Q: Which surface of the target does the binder cover?

A: A helical face of an HPt domain-containing protein from Actinomycetes. It has greasy side chains, several arginines, and a patch of small residues near a histidine. The binder is a 72-residue minibinder that lays its first two helices there. All structures and outcomes discussed here are computed predictions; no assay has measured any of them.

Q: Here are the two sequences, each numbered along its own chain.
Target: MTEQPVHDAVAALWERFRPLVSSRIETLERFAEGDPRLGAGEAARAAHNLAGALGSYGRHDGSRTARRIEQALRADTPLPEAWLRNEVARLRAEVQ
Starting design, the first reference: SSKEIKEVYYVYLYIRKIPDKETALALIEHLSIFVDELLKEISDKDSEEYYFLKNMKSKLKDLKKEKEELPN

Folding the sequences together gives this model.
């Protein structure tokens, strides 16, 4: 089996699921802005899913950023809000 | 469509070779959603395409269980 048909199929799936990826980044953006309806656990799950999904599609910088966000959200220490906003902005840029 | 059926098949084969648990599970989720969407579009439930996709749902369930057993 040649690598090109597999690569093309994965790229097609990425295009189909870009809106879902963007929606999960939006969840992180809303959490970073202080949306009271979103808990840290919910945000951590979004970051977790993004780390896996972005890695699947070869967006390794974005995957690493999402993993940093997840790790910070699951830590027992307070999370600096400015750091989180900056990391989420980086994540959005790296997904483009 | 025939193109989309091939895409499903190739992505499934790709996922089987992914060694990282969380990467594989994330793509299984996306492919499962895509398969479900395709099944909703098929009116002829006796077609080879419908049979393939129903079987793929079963294969994705099994693959998910297999990947869930991988170490982190």
């Amino acid at each position: 089996m040649t690598e090109q048909p597999v690569h093309d199929a994965v790229a097609a799936l990425w295009e189909r699921f870009r809106p879902l990826v963007s929606s999960r980044i939006e969840t992180l953006e809303r959490f970073a802005e202080g949306d009271p309806r979103l808990g840290a656990g919910e945000a951590a799950r979004a970051a977790h899913n993004l780390a896996g999904a972005l890695g699947s599609y070869g967006r390794h910088d974005g995957s690493r950023t999402a993993r940093r966000i997840e790790q910070a959200l699951r830590a027992d220490t307070p999370l600096p809000e400015a750091w989180l906003r900056n990391e989420v902005a980086r994540l959005r840029a790296e997904v483009q | 469509s025939s193109k989309e059926i091939k895409e499903v098949y190739y992505v499934y084969l790709y996922i089987r070779k992914i060694p990282d648990k969380e990467t594989a599970l994330a793509l299984i989720e996306h492919l499962s959603i895509f398969v479900d969407e395709l099944l909703k579009e098929i009116s002829d439930k006796d077609s080879e395409e419908y049979y393939f996709l129903k079987n793929m749902k079963s294969k994705l369930k099994d693959l998910k269980k297999e990947k869930e057993e991988l170490p982190n």
Take H30E first. Binder His30, on helix 2, packs against target Phe17 and Tyr57 and hydrogen-bonds to Tyr57. What does glutamate do there?

A: Predicted binding is greatly reduced, so the starting design remains the reference. The model finds no dependable placement for Glu30. A likely reason is that glutamate brings a negative charge and no aromatic ring to a spot lined by two aromatic residues.

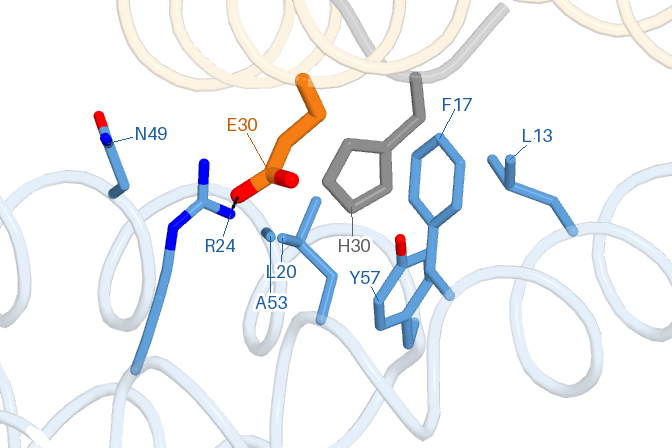
Close-up of H30E, with the old side chain in gray, the new one in orange and target residues Leu13, Phe17, Leu20, Arg24, Asn49, Ala53 and Tyr57 in blue. These views use one predicted model apiece and draw its polar contacts as dashes; the text goes by what most predictions agree on, which may be fewer bonds.

Q: Next is Y10N. Tyr10, on binder helix 1, packs on target Met1, Pro5 and Val6. Can asparagine replace it?

A: Not according to the prediction: binding is greatly reduced and the reference stays put. Asn10 has no reliable pose. Asparagine is smaller and more polar than tyrosine, so it probably covers this greasy patch poorly.

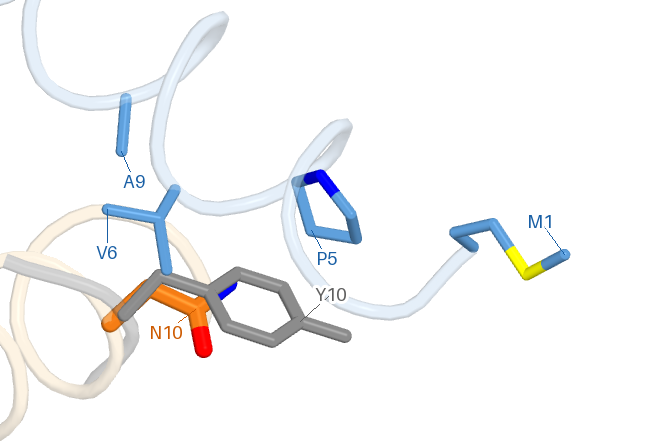
Close-up of Y10N beside target residues Met1, Pro5, Val6 and Ala9.

Q: And V11M? Val11 is the next residue on helix 1 and packs on target Ala9 and Val10.

A: Here too, predicted binding falls by a large margin, and the substitution is dropped. Methionine is just as greasy as valine, so polarity is not the issue. Its longer side chain may fit badly, though with no trustworthy pose that remains a guess.

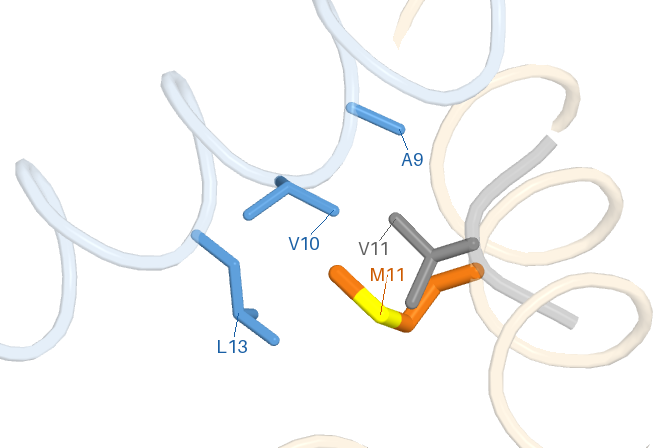
Close-up of V11M beside target residues Ala9, Val10 and Leu13.

Q: Now L27K. Leu27, on helix 2, packs on target Leu13, Ser56 and Tyr57.

A: Predicted binding is greatly reduced, and leucine is kept. The model cannot place Lys27 with confidence. Lysine swaps a greasy side chain for a charged one, which probably suits contact with Leu13 and Tyr57 badly.

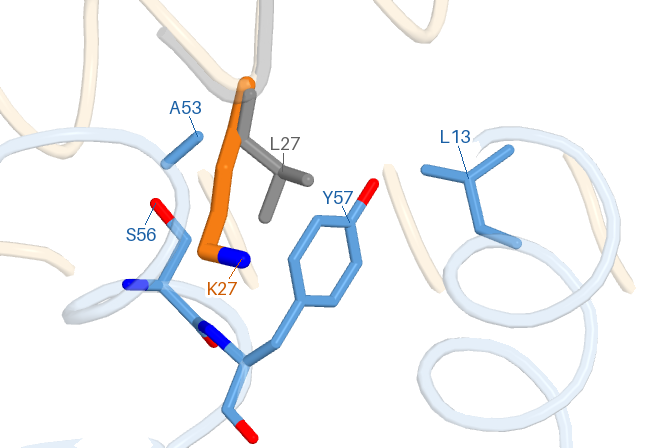
Close-up of L27K, laid onto the earlier design's pose, beside target residues Leu13, Ala53, Ser56 and Tyr57.

Q: Position 10 again, this time Y10A. Alanine is small but not polar. Does that rescue the contact with Met1, Pro5 and Val6?

A: It does not; predicted binding is again greatly reduced, and Tyr10 stays in the reference. Ala10 still touches target Val6 but no longer Met1 or Pro5, and binder Val11 loses its contact with Val10. Since asparagine and alanine both fail, lost size is the simplest shared explanation.

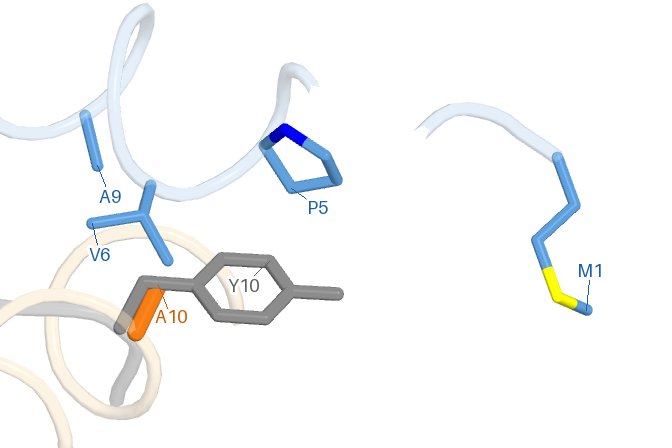
Close-up of Y10A beside target residues Met1, Pro5, Val6 and Ala9.

Q: The next design makes four substitutions, E4I/L13Q/E22D/E37D. Glu4 and Glu37 each form a salt bridge with target Arg16, Glu22 hydrogen-bonds to and packs on target His48, and binder Leu13 makes only slight contact with Met1.

A: A large reduction in predicted binding, so none is carried forward. No confident position emerges for any of the four new side chains. Isoleucine cannot pair with Arg16 as Glu4 did, which may contribute, but the design cannot say which substitution does the harm.

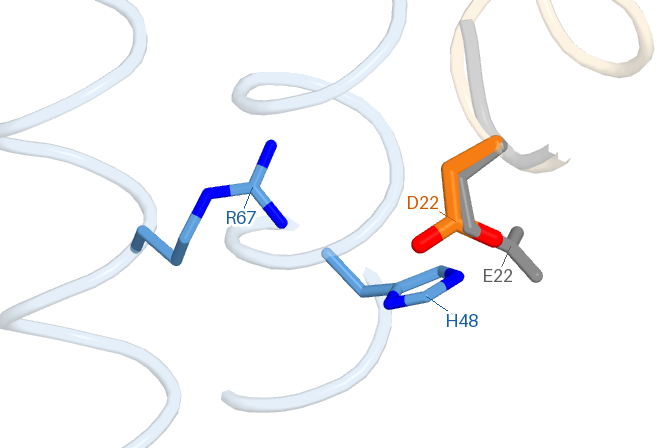
Close-up of E22D, laid onto the earlier design's pose, beside target residues His48 and Arg67.

Q: What about V11I/F34W? Val11 packs on Ala9 and Val10, while Phe34, on helix 2, packs on target Leu13, Arg16 and Phe17.

A: The reference survives, because predicted binding is greatly reduced. Ile11 touches Ala9 and Leu13 rather than Val10, and Trp34 keeps Leu13 and Arg16 but loses Phe17. His30 gains contact with Leu13, while Glu22 loses its hydrogen bond to His48. Both new side chains are larger, so crowding is plausible, but the two effects cannot be separated.

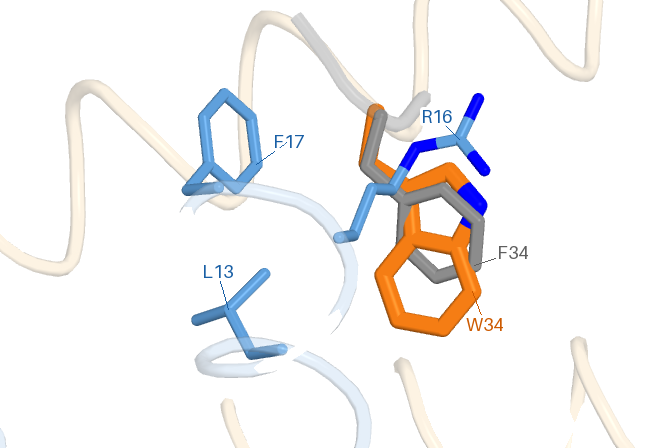
Close-up of F34W beside target residues Leu13, Arg16 and Phe17.

Q: Then T23R. Thr23, on helix 2, packs on target Ser56, and its backbone hydrogen-bonds to the same residue.

A: Predicted binding is greatly improved, and this design becomes the reference. Arg23 packs on both Gly55 and Ser56, although the backbone hydrogen bond is no longer seen. The longer side chain may simply cover more of this small-residue patch.

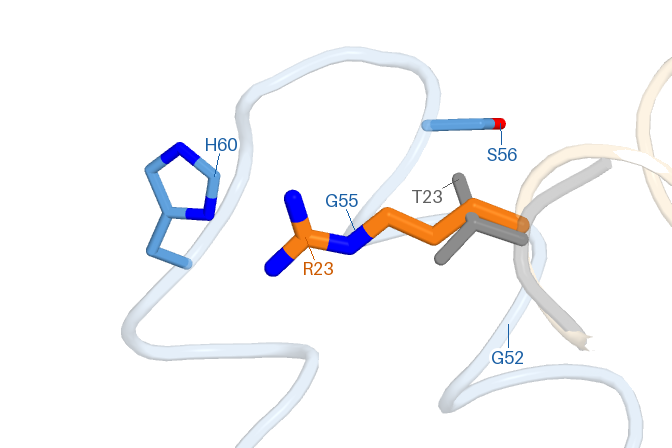
Close-up of T23R beside target residues Gly52, Gly55, Ser56 and His60.

Q: With Arg23 in place, consider I33Q. Ile33, on helix 2, packs on target Phe17.

A: Predicted binding is much reduced, and Ile33 is retained. Gln33 still packs on Phe17, but Val11 loses contact with Leu13, and Tyr14 loses its hydrogen bond to the backbone of Ser56. A polar side chain is probably a poorer partner for an aromatic ring than a greasy one.

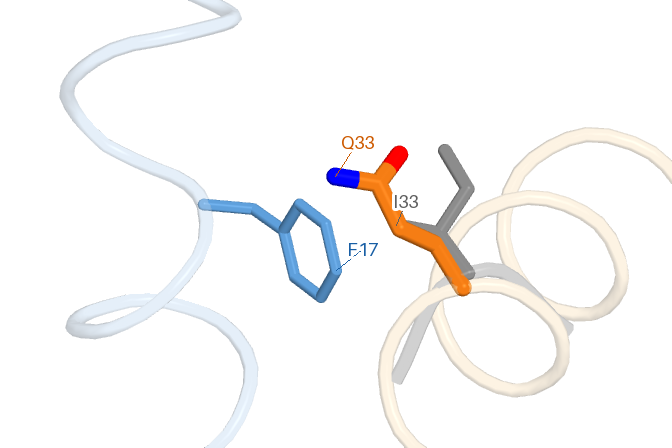
Close-up of I33Q beside target residue Phe17.

Q: Another foursome: E7F/V11M/A26R/E37R. Glu7 packs on target Ala9, Val11 on Ala9, Val10 and Leu13, and Ala26 on Gly52 and Ala53, while Glu37 pairs with Arg16.

A: The whole set is set aside, with predicted binding greatly reduced and no clear pose for the new side chains. Arg37 would bring a positive charge towards Arg16, a likely handicap. V11M already fails alone against the starting design, but the share of each substitution here is unknown.

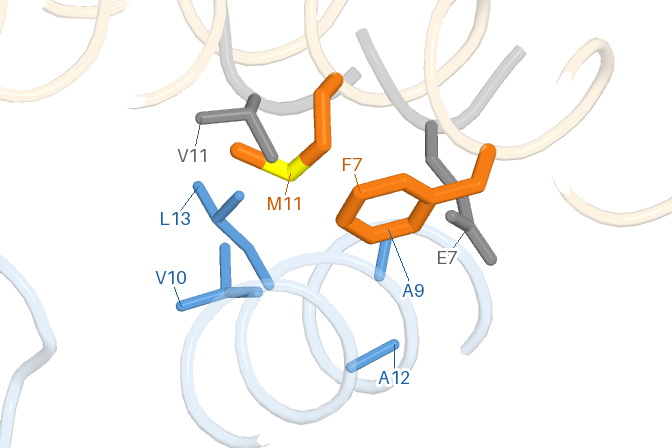
Close-up of V11M and E7F beside target residues Ala9, Val10, Ala12 and Leu13.

Q: How does Y14F/R23S fare? Tyr14, on helix 1, packs on target Val6 and Val10, and its side chain hydrogen-bonds to the backbone of Ser56. Arg23 packs on Gly55 and Ser56.

A: Predicted binding is essentially unchanged, so the reference keeps Tyr14 and Arg23. Phe14 holds both valines but, lacking a hydroxyl, loses the hydrogen bond. Ser23 packs on Ser56 and regains a backbone hydrogen bond to it. Either the two changes offset each other or neither matters much; the contacts don't settle it.

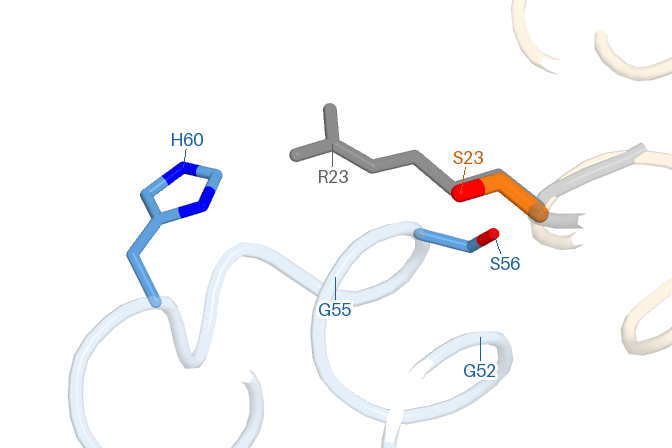
Close-up of R23S beside target residues Gly52, Gly55, Ser56 and His60.

Q: Next, E4K/E22Q. Glu4 forms a salt bridge with Arg16, and Glu22 packs on His48.

A: Predicted binding is improved, and both substitutions enter the reference. Lys4 has no lasting contact with the target, and Phe34 no longer touches Arg16. Gln22, however, hydrogen-bonds to His48, to its backbone and to Arg67, and packs on His48 and Gly52. Those added polar contacts may explain the gain, though the pair was not split.

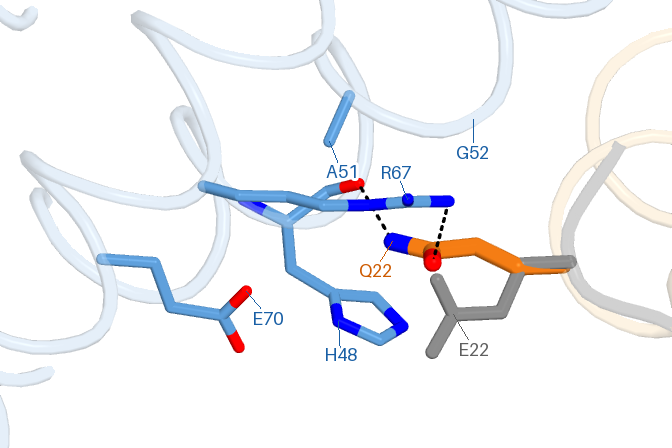
Close-up of E22Q beside target residues His48, Ala51, Gly52, Arg67 and Glu70.

Q: Now E29M/H30T. Glu29 forms a salt bridge with target Arg24, and His30 packs on Phe17 and Tyr57 and hydrogen-bonds to Tyr57.

A: The reference is unchanged, since predicted binding is greatly reduced and neither new residue is placed reliably. Methionine cannot pair with Arg24, and threonine has no aromatic ring to set against Phe17 and Tyr57. Either loss could be responsible.

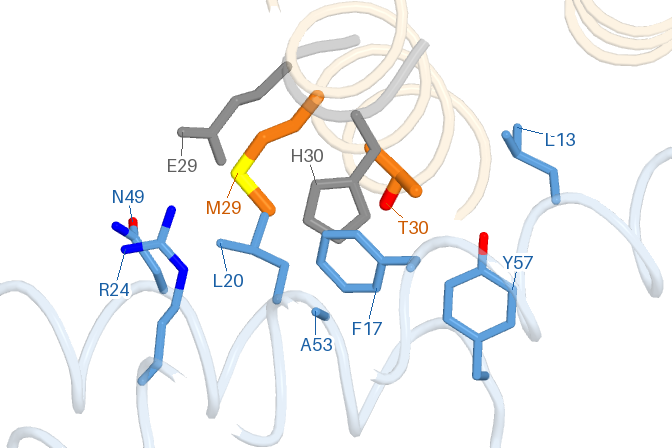
Close-up of H30T and E29M beside target residues Leu13, Phe17, Leu20, Arg24, Asn49, Ala53 and Tyr57.

Q: And A24T/L31F, both on helix 2? Ala24 only grazes Ser56, and Leu31 only grazes target Leu13.

A: Predicted binding is reduced, plainly though not drastically, and neither change is kept. Phe31 now packs on Leu13, while Thr24 holds no steady contact. Elsewhere, Val11 loses Val10, and Arg23 loses a backbone hydrogen bond to Ser56. The bulkier residues may disturb neighboring contacts.

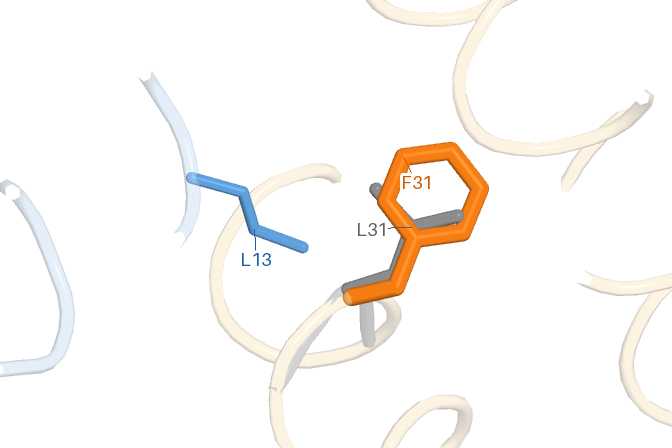
Close-up of L31F beside target residue Leu13.

Q: What of E7V/Y14F/Q22D/E49S? Glu7 packs on Ala9. Tyr14 packs on Val6 and Val10 and bonds to the backbone of Ser56. Gln22 has its contacts with His48, Gly52 and Arg67, and Glu49, on helix 3, has no steady contact.

A: Predicted binding is improved, and all four become part of the reference. Val7 packs on Ala9 and Ala12, Phe14 keeps both valines without the hydrogen bond, and Asp22 hydrogen-bonds to His48 and forms a salt bridge with Arg67. Ser49 still touches nothing steadily. A greasy residue facing the alanines and a negative charge facing Arg67 both make sense, but neither can claim the gain alone.

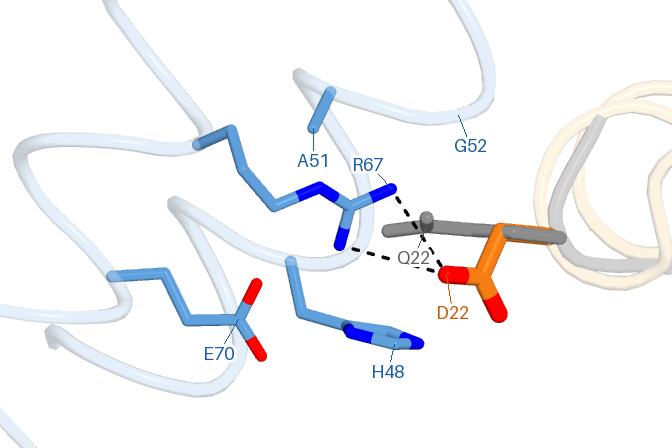
Close-up of Q22D beside target residues His48, Ala51, Gly52, Arg67 and Glu70.

Q: Consider V7E/R23G/E37Q/E69K. Val7 packs on Ala9 and Ala12. Arg23 packs on Gly52, Gly55 and Ser56, with a backbone hydrogen bond to Ser56. Glu37 pairs with Arg16, and Glu69, on helix 3, touches nothing steadily.

A: There is no real change in predicted binding, so the reference stands. Glu7 keeps Ala9 and gains a salt bridge with Arg16, while Gln37 loses its own. Gly23 retains only the backbone hydrogen bond, and Lys69 makes no steady contact. One salt bridge may stand in for the other, but four simultaneous changes leave that open.

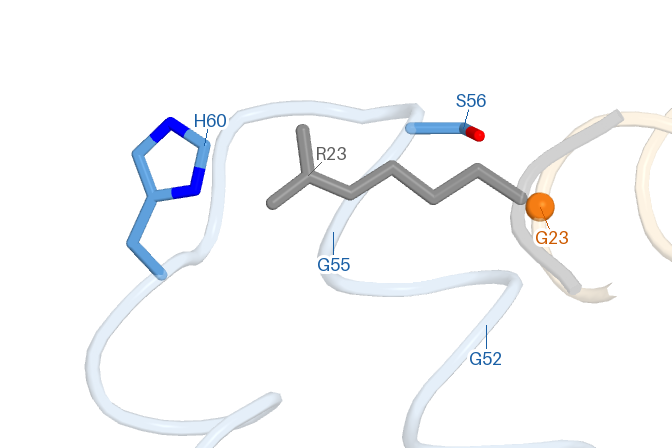
Close-up of R23G beside target residues Gly52, Gly55, Ser56 and His60.

Q: Which design ends up best?

A: The one carrying E4K/E7V/Y14F/E22D/T23R/E49S relative to the start. Its predicted binding is greatly improved over the starting design, and its modelled interface is confident.
Final design: SSKKIKVVYYVYLFIRKIPDKDRALALIEHLSIFVDELLKEISDKDSESYYFLKNMKSKLKDLKKEKEELPN

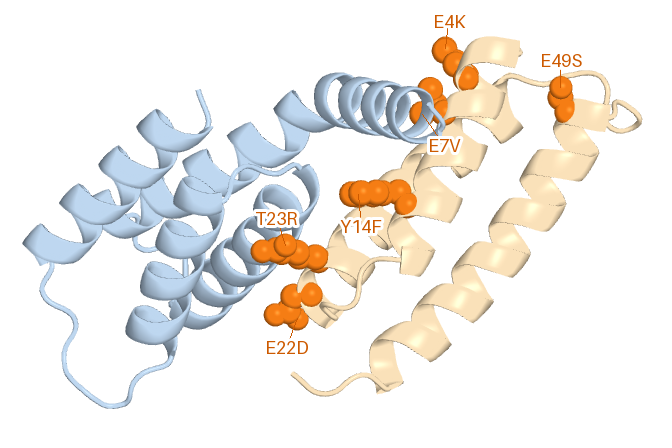
The whole final complex, with the target in pale blue, the binder in pale orange and the side chains that differ from the start as orange spheres.

Q: So what does this target want from a binder?

A: The predictions favor a greasy core with polar partners around it. On helix 1, they favor a large aromatic at position 10, against Pro5 and Val6, and valine at 11; methionine fails there alone, and isoleucine fails alongside F34W. Position 14 accepts tyrosine or phenylalanine against Val6 and Val10. Valine at 7 suits Ala9 and Ala12, though glutamate appears in a design that does equally well.

On helix 2, leucine at 27 and isoleucine at 33 should stay greasy. Histidine at 30 is best kept: glutamate fails alone, and threonine fails alongside E29M. Phenylalanine at 34 and small alanine at 26 are the safer choices, though their replacements were tried only in company. Position 22 favors a polar side chain that reaches His48 and Arg67, such as glutamine or aspartate, but aspartate also appears in a failed foursome. Arginine at 23 brings a large gain over threonine, yet serine and glycine occur in designs that hold level, so its value depends on context or remains unsettled.

Glutamates at 29 and 37 match Arg24 and Arg16. The one at 37 seems replaceable when glutamate sits at 7, and the one at 4 gives way to lysine in an improved pair. Above all, avoid charged or polar side chains at 27 and 33, and shrinking the aromatic at 10.